# Side-chain replacements in a minibinder against a bacterial NUDIX pyrophosphatase

The starting design was a helical minibinder of 74 residues, modelled with its third helix lying against a bacterial NUDIX pyrophosphatase.

Target sequence: MNKISDLVEVHVFRIIDTRMETLILKRSINGIYPGIWQMVTGRIEKGEMAFESAIREVKEETNLVIEKLWVVPKVNSFYSEKDDSIHQIPVFAVKAKSNSNVQLSSEHSNYKWVDYKEACNAFAWKDQKDALKMLVDYYINKKEYLDLLEITF

Starting design: MSPEMIVFYTFKKKLSKSGEEGRQALEDFSEDKNKKVRKAAGEIYDKFVFMYEEGDYEEFYKFLEELEEKLLNQ

At one end of helix 3, the binder's R38 formed a salt bridge with D17 in a target loop. In the middle, binder Y45 hydrogen-bonded to target D115, binder D46 to the backbone of target M20, and binder K47 to target N141 and the backbone of I140. Farther along, binder V49 and F50 rested on a helical patch around target Y116. From helix 2, binder R23 added a salt bridge to target D115.

All structures and binding effects described here were computed, and none has been checked by experiment.

## Candidate 1: R23->K and E53->R

With R23->K and E53->R, the design was predicted to bind far worse than the start. Binder R23 had paired with target D115, while binder E53 had only grazed target K117. No reliable pose emerged. A shorter reach at position 23 or repulsion between the new arginine and target K117 could have been responsible.

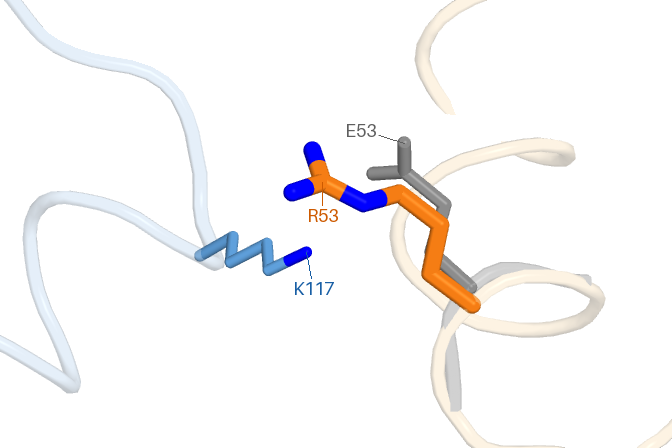
E53->R beside target K117, overlaid on the earlier pose, with the old side chain gray, the new one orange and the target's residues blue. In every panel, a dashed line is a polar contact in that particular model; a bond that most other predictions lack is treated as absent in the text.

## Candidate 2: E53->D and E54->Q

Predicted affinity was far lower after E53->D and E54->Q. The first shortened the binder's acid near target K117, and the second neutralized a loop residue lying against target Y116. The candidate could not be placed with confidence, and neither replacement could be singled out.

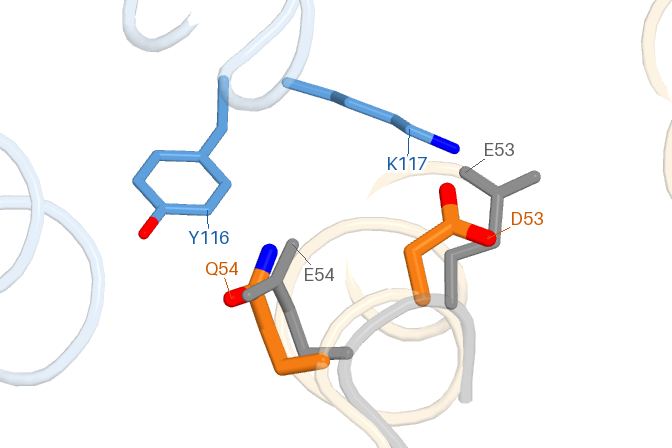
E53->D and E54->Q on the earlier pose, with target Y116 and K117.

## Candidate 3: E53->Y

E53->Y alone was far inferior to the start by the score. The binder's glutamate had made little contact with target K117, yet a tyrosine there left the binding mode uncertain. This part of helix 3 may benefit from a negative charge near that lysine, or may accommodate a ring poorly.

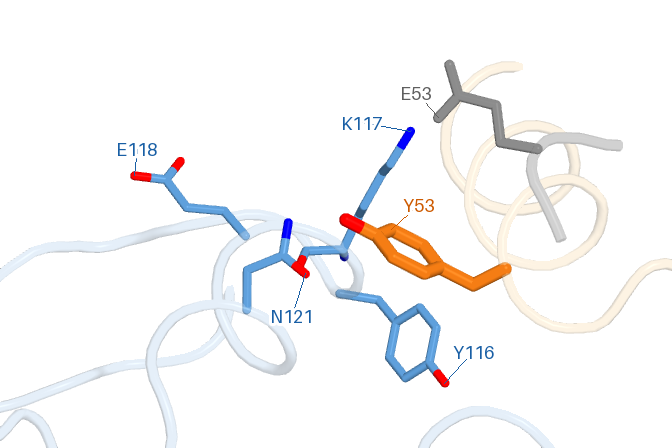
E53->Y on the earlier pose, among target Y116, K117, E118 and N121.

## Candidate 4: G22->A and K39->E

The candidate carrying G22->A and K39->E was predicted to bind better and became the best design so far. Binder position 22 had no lasting target contact in either form, although alanine may have steadied helix 2. Binder E39 lay against target D17 as the lysine had, now bringing two negative charges together. The contacts therefore did not explain the gain, and both replacements were carried forward.

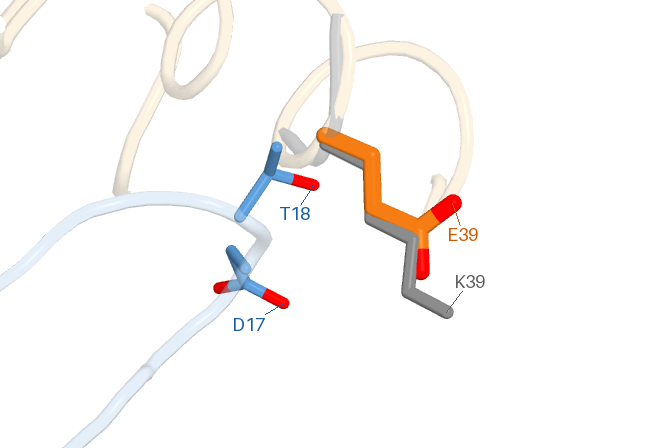
K39->E next to target D17 and T18.

## Candidate 5: E54->G

E54->G raised predicted affinity again and was kept in the best design so far. The binder's glutamate had rested on target Y116, whereas glycine made no steady contact. Glycine adopts backbone angles that other residues find costly, so it may have suited the loop just after helix 3.

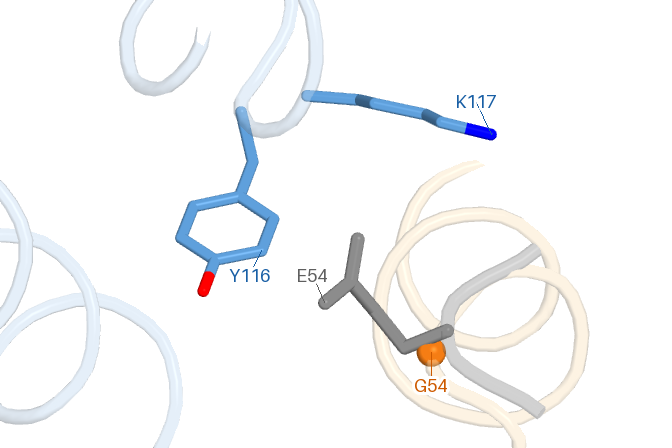
E54->G near target Y116 and K117.

## Candidate 6: S30->Y and D46->R

Together, S30->Y and D46->R were predicted to bind far worse than the best design so far. Binder S30 had just brushed target D17 and R19, and binder D46 had sat against target R19 and M20. No dependable pose was found. Both new side chains were much larger, which suggests crowding, and the arginine may also have repelled target R19.

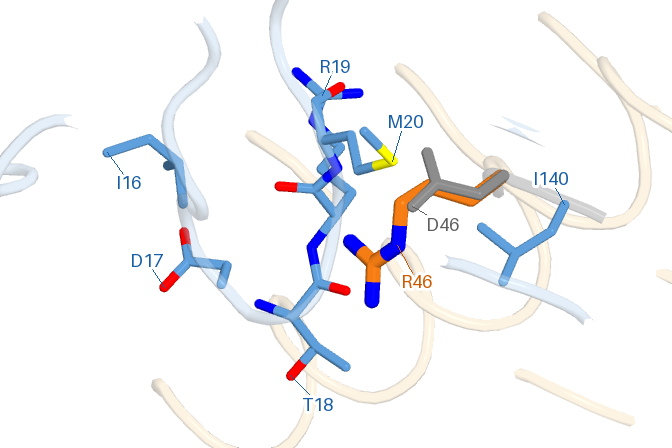
D46->R on the earlier pose, with target I16 through M20 and I140.

## Candidate 7: S30->A and G42->A

The pair S30->A and G42->A gave far lower predicted affinity. Both binder positions had lightly touched the target stretch from D17 to R19, and the new complex was too uncertain to interpret. Even a methyl group at position 42 might hold helix 3 away from that stretch, but loss of the serine hydroxyl could also have mattered.

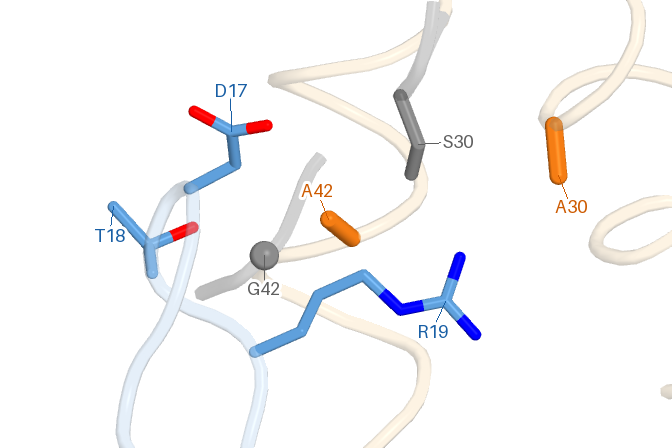
G42->A and S30->A facing target D17, T18 and R19.

## Candidate 8: R23->G

By the score, R23->G was far inferior. It removed the binder side chain that formed a salt bridge with target D115, and no convincing pose remained. The lost charge pair is a likely cause, though glycine may also have loosened helix 2.

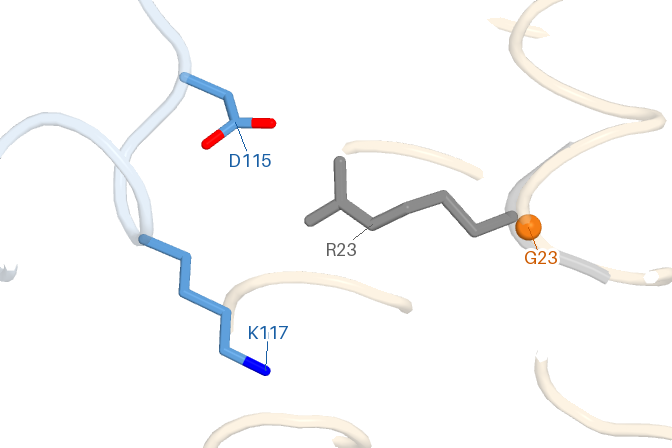
R23->G on the earlier pose, with target D115 and K117.

## Candidate 9: S30->E and E39->K

Combining S30->E with the reversal E39->K made predicted binding far worse. Binder E30 gained a salt bridge with target R19, binder K39 lay against target D17 and T18, and binder K39 and E43 both made backbone hydrogen bonds to target T18. These apparently favorable contacts did not account for the loss, a reminder that a busier interface need not be a better one.

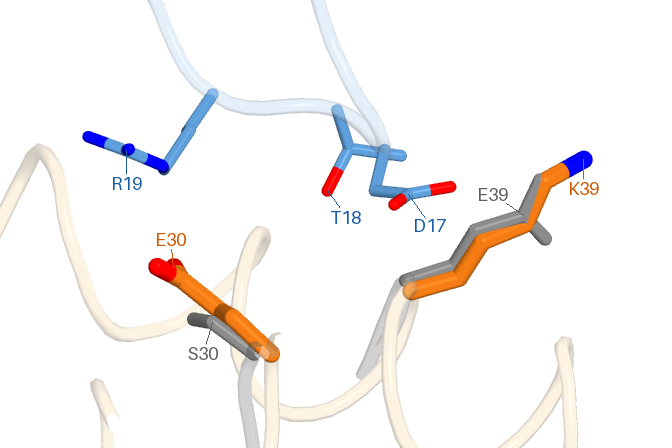
E39->K and S30->E with target D17, T18 and R19.

## Candidate 10: S30->G

S30->G lowered predicted affinity. The binder's serine had skimmed target D17 and R19, and glycine kept only the faint contact with D17. With so little altered at the interface, the cost may have come partly from a more flexible helix 2.

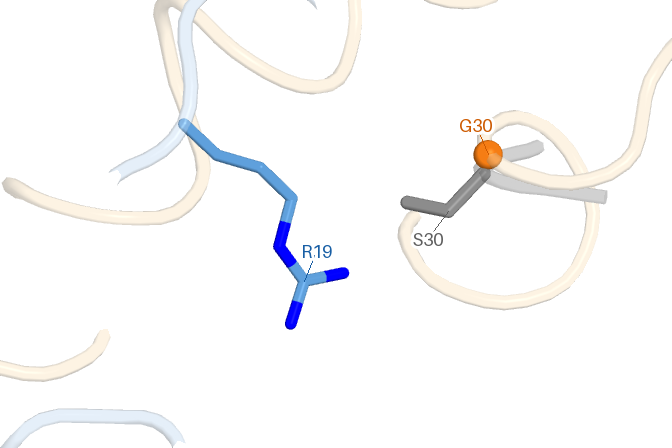
S30->G beside target R19.

## Candidate 11: E43->Q

E43->Q left predicted affinity about the same and was not kept. Binder E43 had scarcely reached target T18 in the best design so far, while Q43 made a backbone hydrogen bond to it. Neither that bond nor the charge at this helix 3 position appeared decisive.

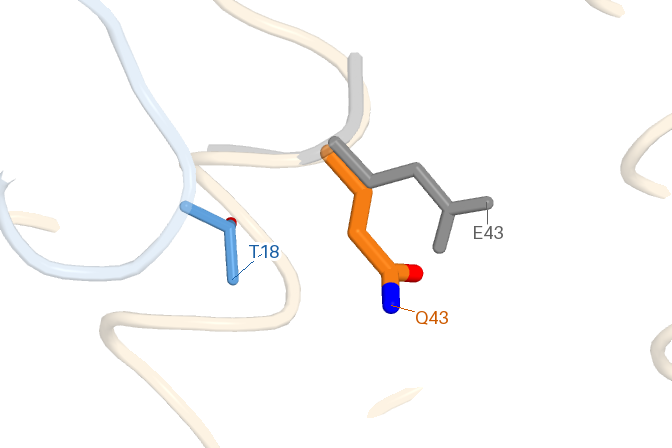
E43->Q beside target T18.

## Candidate 12: R38->Q

The R38->Q candidate was predicted to bind far worse. Binder R38 had lain along target D17 and formed a salt bridge with it, and with glutamine the binder had no well-defined placement. A shorter, neutral side chain cannot make that charge pair, which probably anchored this end of helix 3.

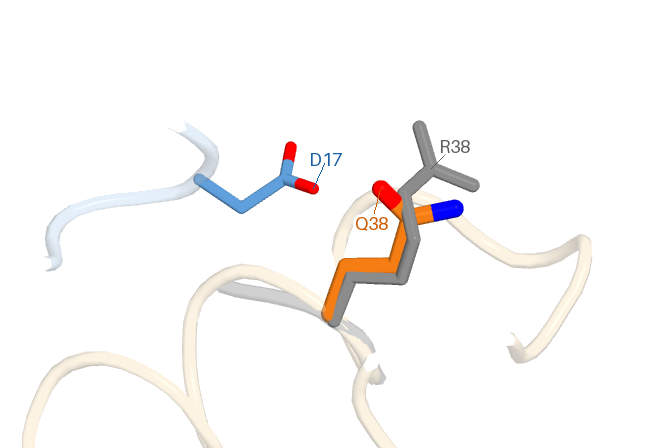
R38->Q on the earlier pose, opposite target D17.

## Candidate 13: D46->Q

D46->Q was inferior by the score. The binder's glutamine kept the hydrogen bond to the backbone of target M20, but exchanged packing against target R19 and M20 for contact with target I140. Its extra methylene may have made it too long to fit closely beside the target strand.

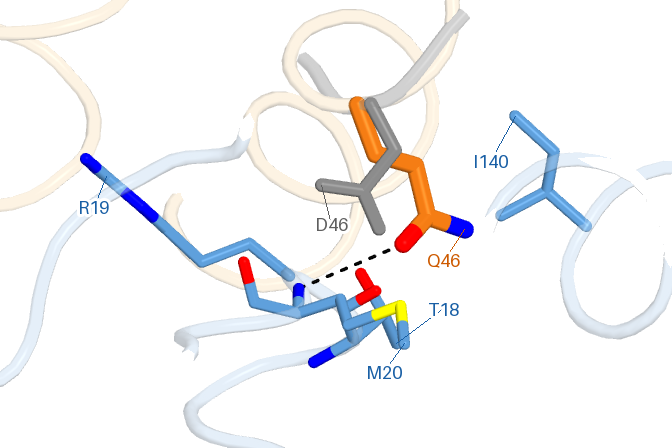
D46->Q among target T18, R19, M20 and I140.

## Candidate 14: D46->L and F50->R

Predicted affinity fell steeply with D46->L and F50->R, and no trustworthy pose was obtained. Leucine's side chain could not replace the hydrogen bond from binder D46 to the target backbone. Arginine put a charge where binder F50 had covered target Y116, V136 and I140. Either mismatch could have been enough.

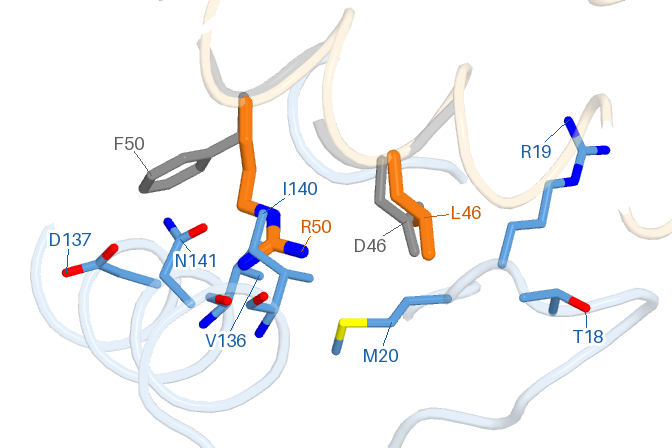
F50->R and D46->L on the earlier pose, with target residues including R19, M20, V136 and I140.

## Candidate 15: D46->N

With D46->N, the candidate was predicted to bind better and became the best design so far. Binder N46 stayed against target R19 and hydrogen-bonded to the backbone of target T18 as well as M20. Elsewhere, binder E27 gained a salt bridge with target R19. Asparagine has the length of aspartate, but its amide can both donate and accept hydrogen bonds, which plausibly suited the exposed backbone. Since glutamine offered the same amide and fared worse, length seemed to matter too.

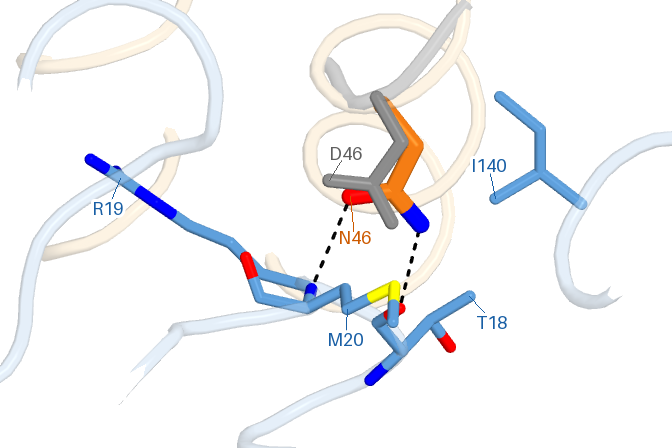
D46->N among target T18, R19, M20 and I140.

## Candidate 16: Y45->L

Y45->L was about level by the score and was not carried forward. Binder Y45 had both packed against and hydrogen-bonded to target R19 and D115, while leucine kept only the packing with R19. Like charges also drew near, binder R23 to target R19 and binder E27 to target D115. The tyrosine's hydrogen bonds were apparently worth less than the structure suggested.

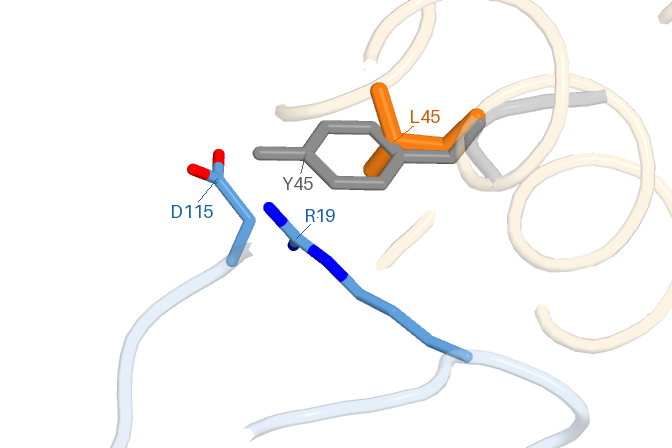
Y45->L with target R19 and D115.

## Candidate 17: F50->I

After F50->I, predicted affinity was lower. The binder's phenylalanine had spanned target Y116, K133, V136, D137 and I140, but isoleucine reached only Y116 and V136. Binder K47 also lost its hydrogen bond to the backbone of target I140, although binder N46 now touched that residue. Hydrophobic character alone seemed insufficient for a patch that a broad ring covered more fully.

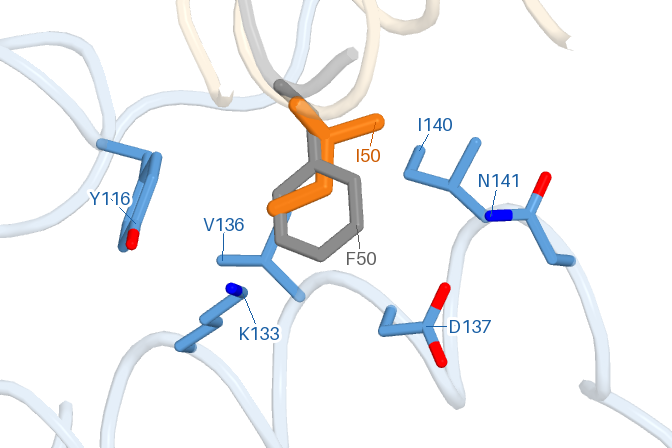
F50->I with target Y116, K133, V136, D137, I140 and N141.

## Candidate 18: E27->K

The E27->K candidate was predicted to bind about as well as the best design so far, which stayed unchanged. Reversing this helix 2 charge removed its salt bridge with target R19, and binder Y45 lost its hydrogen bond to the same arginine. Those polar contacts probably contributed little, perhaps because water competes for them.

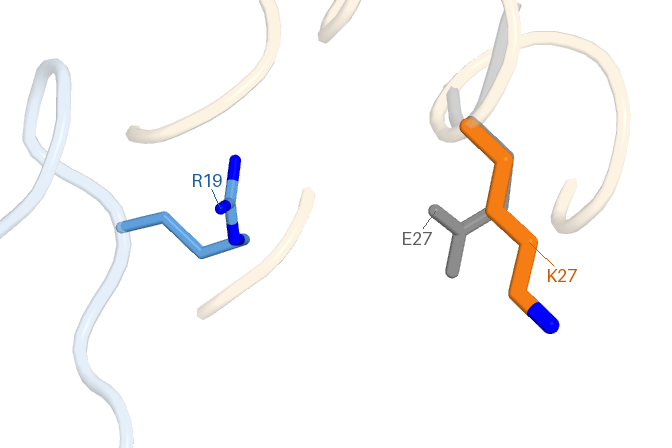
E27->K near target R19.

## Candidate 19: E31->K

E31->K made no appreciable difference to predicted affinity and was not adopted. Neither side chain at this position on binder helix 2 held a steady contact with the target, consistent with its tolerance of a charge reversal.

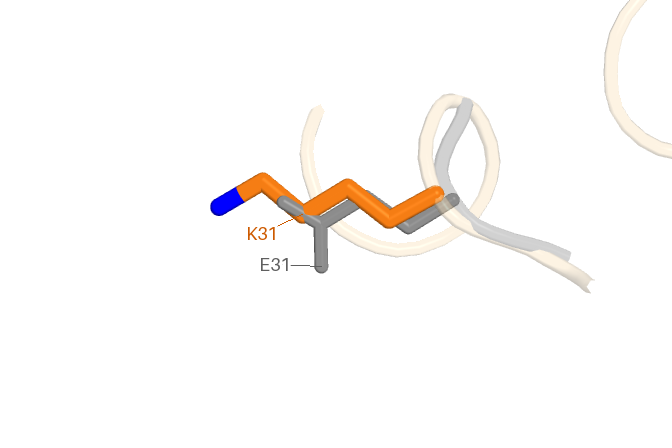
E31->K, with no target residue close enough to be drawn.

## The final design

The best design overall was candidate 15, carrying G22->A, K39->E, D46->N and E54->G. It was predicted to bind far better than the start, and its interface was modelled with confidence.

Final design: MSPEMIVFYTFKKKLSKSGEEARQALEDFSEDKNKKVREAAGEIYNKFVFMYEGGDYEEFYKFLEELEEKLLNQ

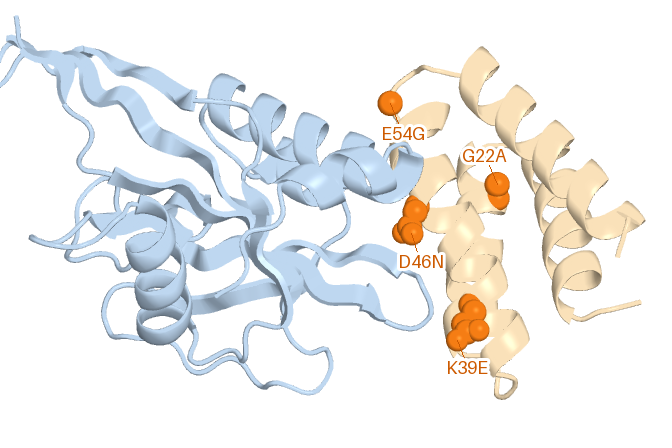
The whole final complex, with the target pale blue, the binder pale orange and the side chains that differ from the start as orange spheres.

## What this target wants from a binder

The predictions favor arginines at binder positions 23 and 38, paired with target D115 and D17 respectively. They favor a broad aromatic side chain at binder position 50, over target Y116, V136 and I140, and a short amide at position 46 to meet the backbone of target T18 and M20. Binder K47 and V49 also sat in the interface but were never varied.

Around this core, the preferred binder residues were serine at 30, glutamate at 53 near target K117, and glycine in the loop at 54. Binder A22 and E39 were supported only as a pair, and G42 was replaced only alongside S30. Binder positions 27, 31, 43 and 45 each tolerated the one replacement tried.

The predictions argue against removing either arginine, lengthening the side chain at 46, shrinking the one at 50 or placing tyrosine at 53. They also caution against valuing polar contacts for their own sake, since salt bridges to target R19 did not reliably go with higher predicted affinity.